# Binder design against a Burkholderiaceae protein-tyrosine-phosphatase

A tryptophan in a loop is the landmark of this site on a Burkholderiaceae protein-tyrosine-phosphatase, shown here as what may be a single domain. Around it lie other aromatic side chains, a glycine and several charged residues. All structures and binding effects below come from computer prediction, and none from bench measurement.

Target sequence: MFANVLIVCHANVCRSPAAEWLFRSRQHGRGARPIAFRSAGLRAIDGHGMDPVMRRLLEERGVDGGTTGGHRSRRLDRRSVRDADLILVTEQRQVKDVEDLEPTSRGKVYSLGKWDACGSADVVDPHGRDEAVYRDSLAHIEHLVMGWLNKIC

Starting binder sequence: NNMTLEEVAAAFEEHKHRGDPMRMMILILHLNKLRKRAVAAGLDESSPEIRRIEALKDRVRKVIKSM

Co-folded model of the target and the binder:
């Protein structure tokens, strides 16, 4: 079964780390053994912490603040792509970006929104925008995370 | 656990019309494991074994996209 899932966005400071920690938190009590969730960014600069607005909003949703403080952004690399069992991107166009980086990934790269019944909208990048945009994006991410957990757990 | 390529191909043919994308994605997982073992054994992308794995992956991937 899936043991190692990689979530990918552009910078790895907002959307993909939010998804990573929601996956980690919400998988508890689901399925026979824990799945390893990690995240990376296609154009990330290594070593940045999670966006502080997103981090606070995750804590409001019951994600342990001590664990989100450990996030450090990292640039997506070919080894991470090859090692993942499943790769979930925050925007549909990023599927091709991951496959171009590592062509053997074809068949395991999908949009985080793949199962969204309302049409597979990209996850909005809230960085630098009003807090309402962060809240809407995070609510969307959690909905998608729960849909994936129902299928992979 | 460790399906052969022939077993993955048979499972694909049996289930490809049942509208179960997760079963198809699990087949991709098995094909990726087979490829990883073949590479560890010294084969490369020009080998018939890896070419057959990639061909079946393409067929499974297309079924997933159609869902």
């Amino acid at each position: 079964m899936f043991a190692n899932v990689l979530i990918v966005c552009h910078a790895n400071v907002c959307r993909s780390p939010a998804a990573e920690w929601l996956f980690r938190s919400r998988q508890h009590g689901r399925g026979a053994r824990p799945i390893a969730f990690r995240s990376a960014g296609l154009r990330a600069i290594d070593g940045h912490g999670m966006d502080p607005v997103m981090r606070r909003l995750l804590e409001e949703r019951g994600v342990d603040g001590g664990t989100t403080g450990g996030h450090r952004s990292r640039r997506l690399d070919r080894r991470s792509v090859r090692d993942a069992d499943l790769i979930l991107v925050t925007e549909q166009r990023q599927v091709k970006d991951v496959e171009d980086l590592e062509p053997t990934s074809r068949g395991k790269v999908y949009s985080l929104g793949k199962w969204d019944a309302c049409g597979s909208a990209d996850v909005v990048d809230p960085h630098g925008r009003d807090e309402a945009v962060y809240r809407d994006s995070l609510a969307h991410i959690e909905h998608l995370v729960m849909g994936w957990l129902n299928k992979i757990c | 656990n460790n399906m052969t390529l022939e077993e993955v191909a048979a499972a694909f043919e049996e289930h490809k019309h049942r509208g179960d994308p997760m079963r198809m994605m699990i087949l991709i997982l098995h094909l990726n494991k087979l490829r990883k073992r073949a590479v560890a054994a010294g084969l490369d992308e020009s080998s018939p074994e890896i070419r057959r794995i990639e061909a079946l992956k393409d067929r499974v991937r297309k079924v997933i996209k159609s869902m």

The binder is a helical miniprotein of 67 residues. Its helix 2 lies across target M1, F2, G107 and the aromatics Y110, W115 and W148, while helix 3 meets T104, R106, G107 and Y110. Each mutant is made from, and compared with, the template: the best design so far. All substitutions are in the binder.

## 1. Positions 22 and 28

Helix 2 takes M to I at position 22 and I to H at position 28. M22 packs against target F2 and K151, and I28 against G107. Predicted affinity is far lower, and no reliable pose emerges. A polar ring may suit the glycine surface poorly, but the two effects cannot be separated.

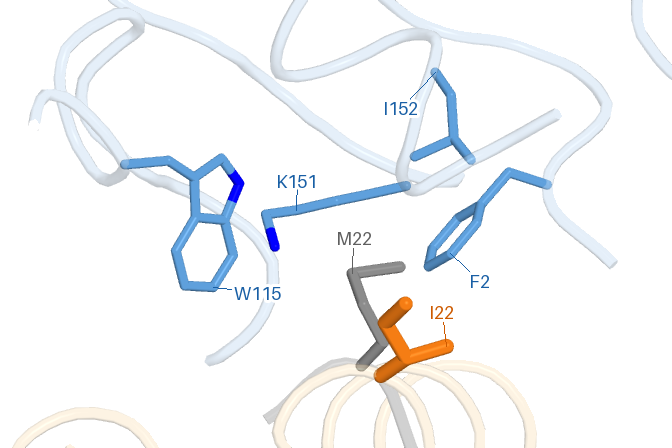
M to I at position 22, overlaid on the template's pose near target F2, W115 and K151, with the old side chain gray, the new one orange and target residues blue. Each close-up shows one of several predicted models, with close polar atoms joined by dashes; the text counts only contacts that most of the models share.

## 2. Positions 21, 25 and 28

This mutant combines P to A at position 21, M to W at 25 and I to F at 28. P21 rests on target W115, M25 on Y110, W115 and W148, and I28 on G107. It is expected to be a much weaker binder, with no dependable placement. The added aromatic rings may overfill the interface.

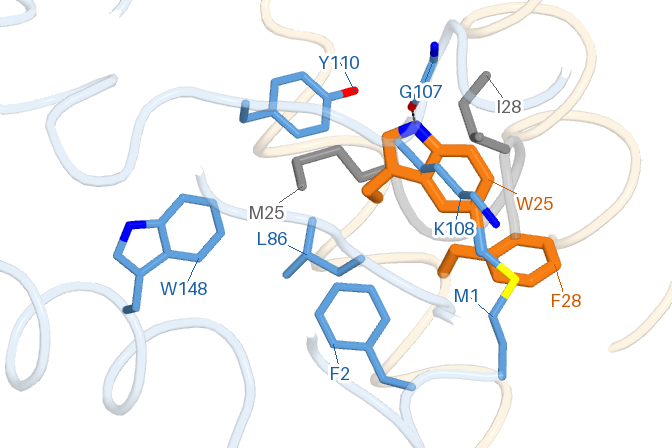
M to W at position 25 and I to F at 28, near target G107, Y110 and W148.

## 3. Positions 58 and 64

Helix 3 receives D to E at position 58 and I to V at 64. D58 has no lasting target contact, while I64 leans on target Y110. The result is a large predicted loss. The complex is too uncertain to show why such conservative substitutions cost so much.

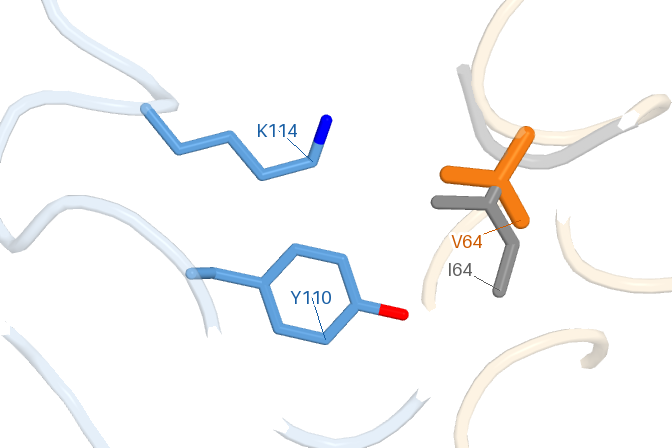
I to V at position 64, overlaid on the template's pose beside target Y110 and K114.

## 4. Position 28

The only substitution is I to L at position 28, which lies against target G107. It is predicted to diminish binding sharply, leaving no trustworthy pose. Glycine has no side chain, so a partner packs close to its backbone, and moving a single methyl branch may spoil that fit.

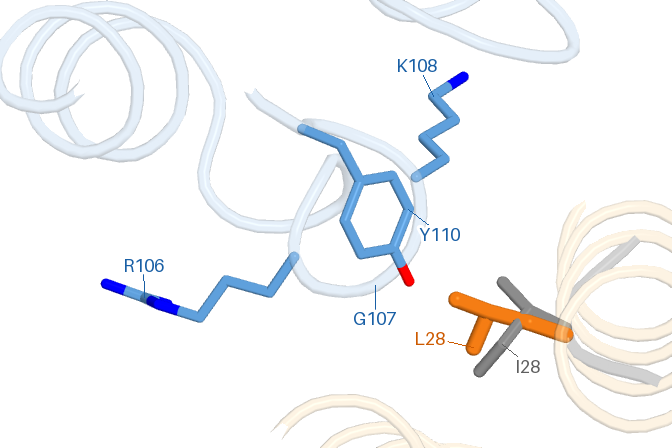
I to L at position 28, overlaid on the template's pose near target R106, G107 and K108.

## 5. Positions 35 and 64

R to I at position 35 accompanies I to T at 64. R35, in helix 2, grazes target T104, and I64 packs against Y110. Predicted affinity is higher, and this mutant becomes the template. I35 makes no steady contact, T64 only brushes Y110, and binder M25 loses target W115, so the contacts do not explain the gain. Removing a positive charge near a basic target loop might contribute.

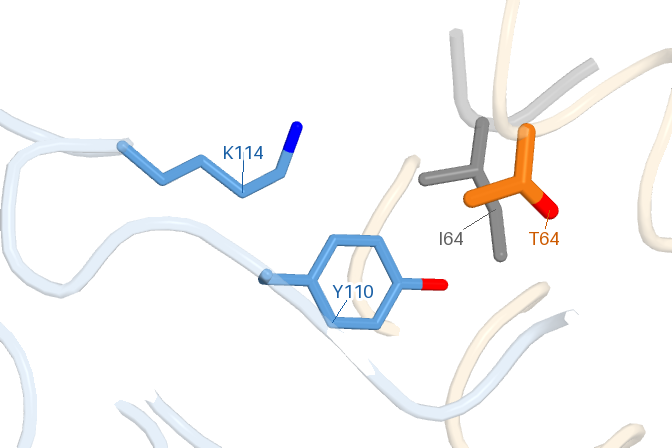
I to T at position 64, beside target Y110 and K114.

## 6. Positions 22 and 28

M to W at position 22 is paired with I to H at 28. M22 now touches target F2, W115 and K151, and I28 still covers G107. The pair is expected to hurt badly, and the binder finds no convincing position. Histidine is shared with mutant 1, which makes it a suspect, though tryptophan's bulk could also interfere.

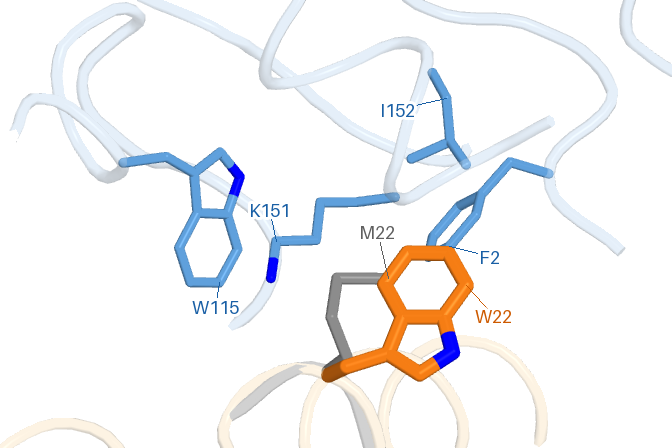
M to W at position 22, overlaid on the template's pose near target F2, W115 and K151.

## 7. Positions 22, 23 and 57

Here the substitutions are M to I at position 22, R to I at 23 and K to R at 57. M22 meets target F2, W115 and K151, R23 has no steady partner, and K57, in helix 3, hydrogen-bonds to the backbone of target T104. Predicted affinity is much lower, with the docking unresolved. Arginine's broad, flat tip may fail to reproduce lysine's bond.

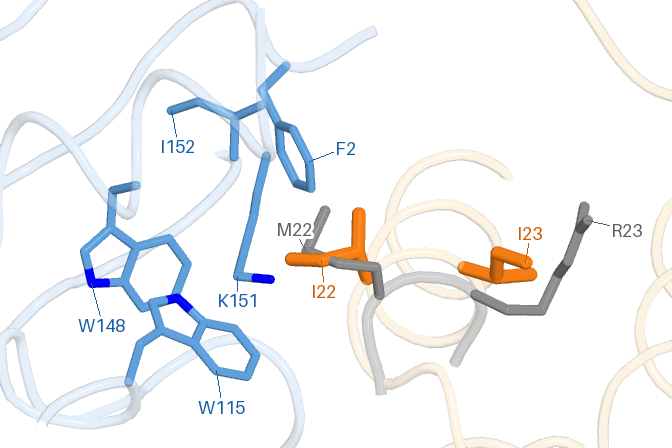
M to I at position 22 and R to I at 23, near target F2, W115 and K151.

## 8. Positions 29 and 32

Helix 2 takes L to P at position 29 and N to D at 32. L29 nestles against target M1, F2 and D85, while N32 skims T104 and K108. A steep predicted loss follows, without a credible pose. Proline lacks the backbone NH needed in mid-helix and may distort this one, although aspartate's share is unknown.

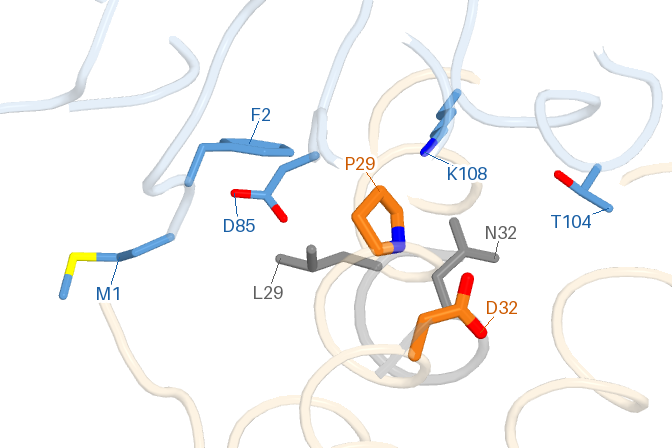
L to P at position 29 and N to D at 32, near target M1, F2, D85, T104 and K108.

## 9. Position 22

M to I at position 22 now comes alone, replacing the methionine that touches target F2, W115 and K151. It is predicted to boost binding and joins the template. I22 keeps W115 and K151 but releases F2, while binder M25 gains target K114 and recovers W115. The compact side chain may let its neighbour settle. In hindsight, the accompanying substitutions probably account for the losses in mutants 1 and 7.

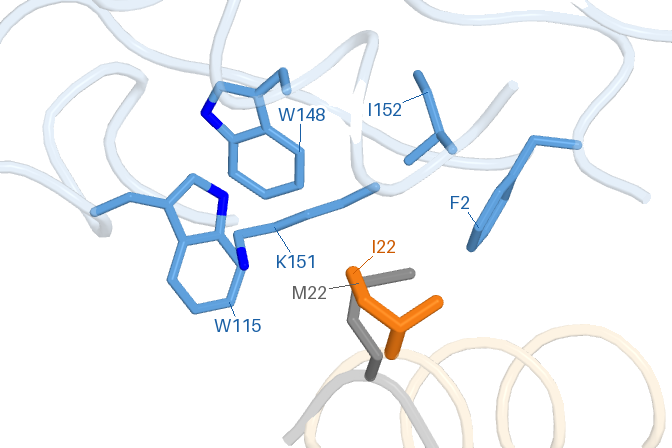
M to I at position 22, near target F2, W115, W148 and K151.

## 10. Positions 22 and 26

I to T at position 22 comes with I to L at 26. I22 sits against target W115 and K151, and I26 against F2. This mutant is expected to be a weaker binder. L26 retains F2, but T22 hardly reaches K151. Binder M25 loses target K114 and W115, although binder M67 picks up W115. Threonine probably offers too little nonpolar surface, though it is not tested alone.

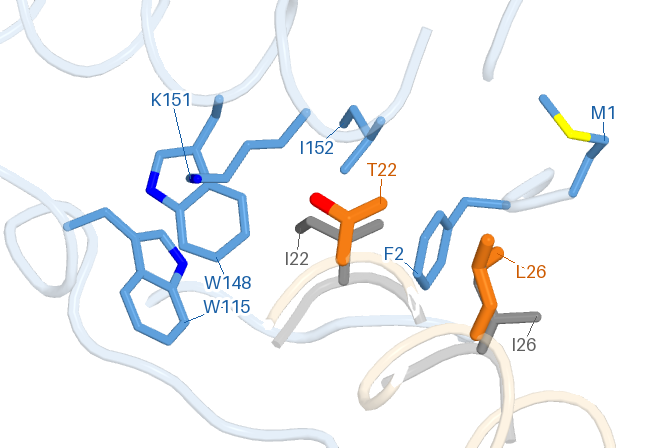
I to T at position 22 and I to L at 26, near target F2, W115 and K151.

## 11. Positions 21, 57 and 64

The mutant carries P to A at position 21, K to N at 57 and T to S at 64. P21 contacts target W115, K57 bonds to the T104 backbone, and T64 rests on Y110. Together they are predicted to diminish binding greatly. A21 still touches W115 and S64 hydrogen-bonds to Y110, but N57 has no steady partner. Asparagine seems too short to reach T104, a plausible source of the loss.

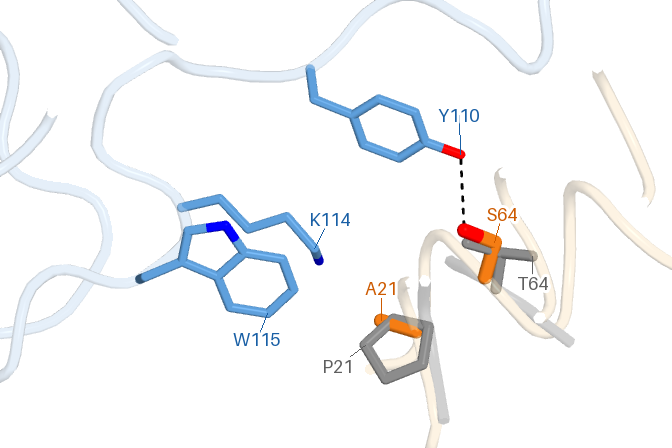
P to A at position 21 and T to S at 64, near target Y110, K114 and W115.

## 12. Position 25

M to V at position 25 shortens a side chain that spans target Y110, K114, W115 and W148. Predicted affinity is far lower. V25 keeps only Y110 and W148, and the binder shifts. Binder D20 gains a salt bridge to target K151, P21 reaches K114 and I22 reaches W148, but I28 loses G107, L29 loses D85 and K57 loses T104. Methionine's long, flexible chain appears to hold the whole interface in register.

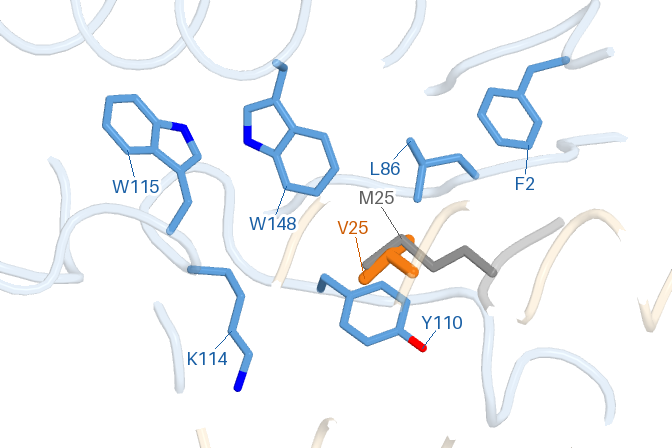
M to V at position 25, near target Y110, K114, W115 and W148.

## 13. Positions 26, 28 and 29

Helix 2 receives I to V at position 26, I to L at 28 and L to Y at 29. The old residues contact, respectively, target F2, G107, and the M1, F2 and D85 patch. The combination is expected to hurt severely. V26 moves to M1, L28 stays on G107, and Y29 keeps its patch while hydrogen-bonding to the M1 backbone.

Elsewhere, binder M25 loses target K114, binder K57 swaps the T104 backbone for that of R106, and binder R61 nears the like-charged R106. These rearrangements suggest a poorer fit, and leucine at 28 is already suspect from mutant 4.

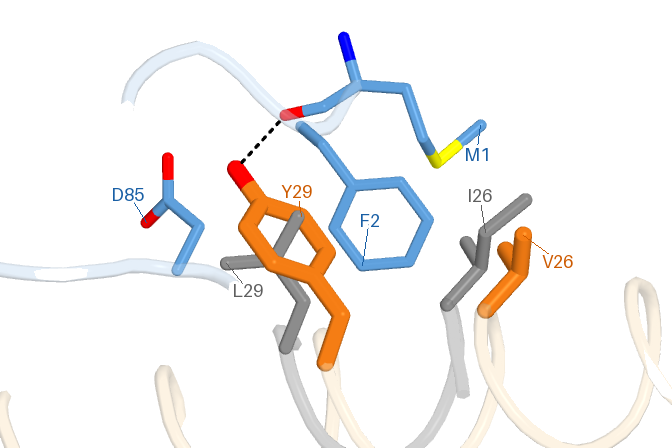
L to Y at position 29 and I to V at 26, near target M1, F2 and D85.

## 14. Position 32

N to Q at position 32 lengthens a residue that lightly touches target T104 and K108. Predicted affinity is lower, even though Q32 hydrogen-bonds to the T104 backbone. The contacts give no clear cause, but the bond may not repay the cost of ordering a longer side chain and displacing water.

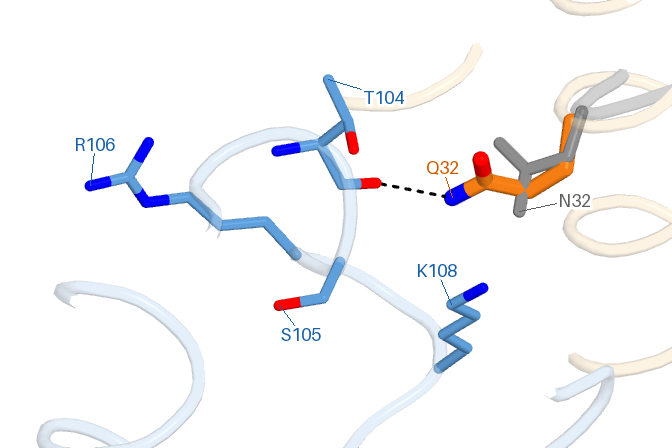
N to Q at position 32, near target T104, S105 and K108.

## 15. Position 18

R to K at position 18 alters a helix 1 residue with no steady target contact. Predicted affinity is essentially unchanged, and the template stands. K18 likewise makes no lasting contact and keeps the same charge, so the target probably senses little difference.

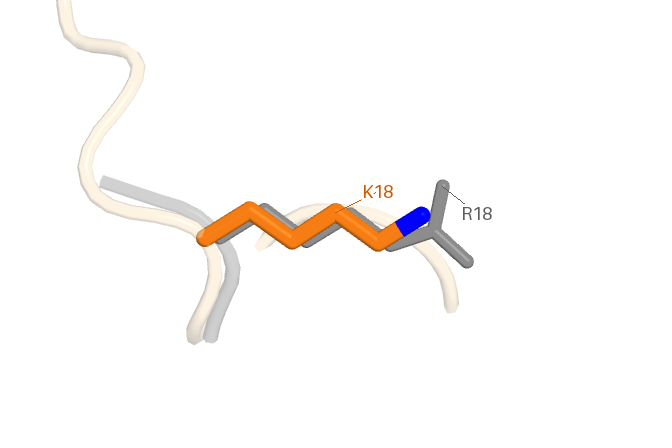
R to K at position 18, with no target residue close enough to draw.

## 16. Positions 22, 36 and 57

This mutant has I to V at position 22, K to F at 36 and K to R at 57. I22 packs against target W115 and K151, K36 has no steady partner, and K57 bonds to the T104 backbone. It is expected to be a far weaker binder and cannot be placed with confidence. Arginine at 57 recurs from mutant 7, which points toward it without proving the case.

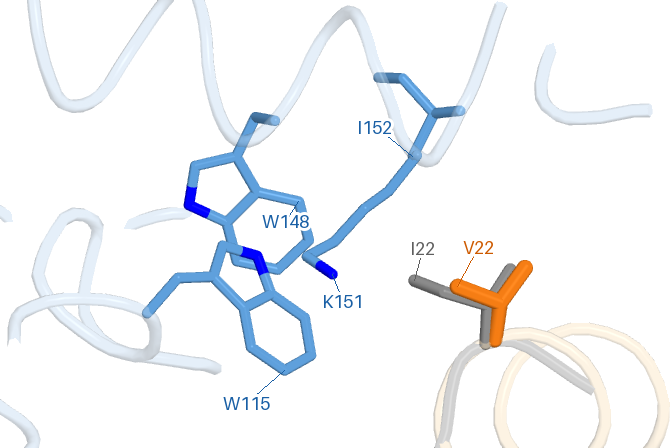
I to V at position 22, overlaid on the template's pose near target W115, W148 and K151.

## 17. Position 29

L to F at position 29 enlarges the residue lying against target M1, F2 and D85. The outcome is a large predicted loss. F29 touches the same partners, so contacts alone do not account for it. With the tyrosine in mutant 13, it suggests that a rigid ring fits this patch less well than leucine.

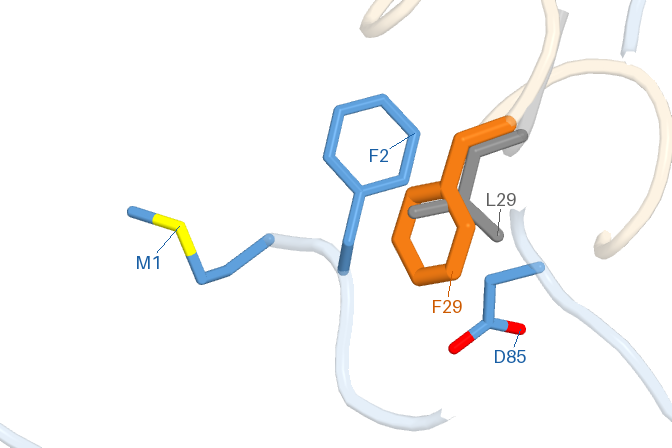
L to F at position 29, near target M1, F2 and D85.

## 18. Positions 21, 36 and 60

P to A at position 21 is combined with K to D at 36 and V to I at 60. P21 rests on target W115, while K36 in helix 2 and V60 in helix 3 have no steady target contact. The result is a predicted gain, and all three substitutions enter the template.

D36 forms a salt bridge with target R82, A21 only grazes W115, and I60 stays clear of the target. Binder R61 gains a salt bridge to target E99 despite nearing R106, T64 hydrogen-bonds to Y110, and I22 loses W115. Charge pairing is an attractive explanation, but no substitution is isolated.

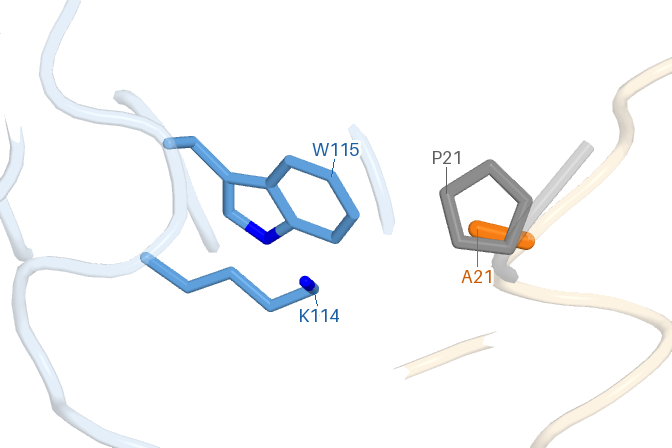
P to A at position 21, beside target K114 and W115.

## What the target wants

Mutant 18 is the best design overall, with a confidently modelled interface and far higher predicted affinity than the start. It carries A21, I22, I35, D36, I60 and T64.

Final binder sequence: NNMTLEEVAAAFEEHKHRGDAIRMMILILHLNKLIDRAVAAGLDESSPEIRRIEALKDRIRKVTKSM

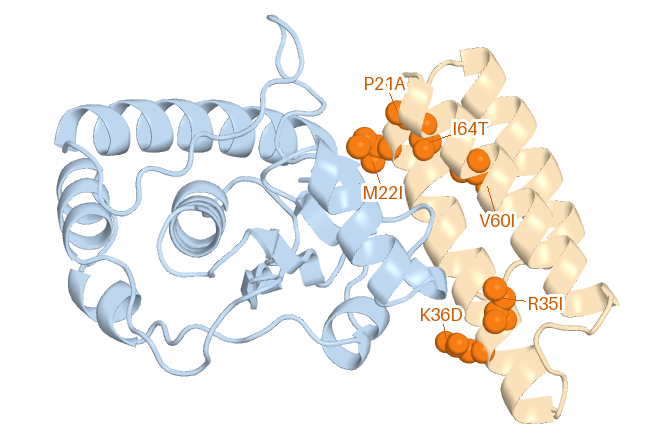
The whole final complex, with the target pale blue, the binder pale orange and side chains that differ from the start as orange spheres.

The predictions favor a closely fitted nonpolar face on binder helix 2. Position 25 suits a long, flexible methionine across target Y110, K114, W115 and W148. Isoleucine suits position 22 against K151 and position 28 against G107, and remains at 26 against F2. Leucine suits position 29 against F2 and D85.

Around that face, they favor polar side chains with the reach to find partners. Binder K57 bonds to the target T104 backbone, and every mutant replacing it is a large predicted loss, though always alongside other substitutions. Binder D36, D58 and R61 pair with target R82, R106 and E99, respectively. Binder T64 packs against and hydrogen-bonds to target Y110, while its backbone bonds to K114.

The predictions argue against shortening position 25 to valine, leucine at 28, aromatic rings at 29 and glutamine at 32. On evidence from combined substitutions only, they also discourage rings at 25 and 28, threonine at 22 and proline at 29. At this site they favor preserving the fit of the nonpolar face over simply adding hydrogen bonds.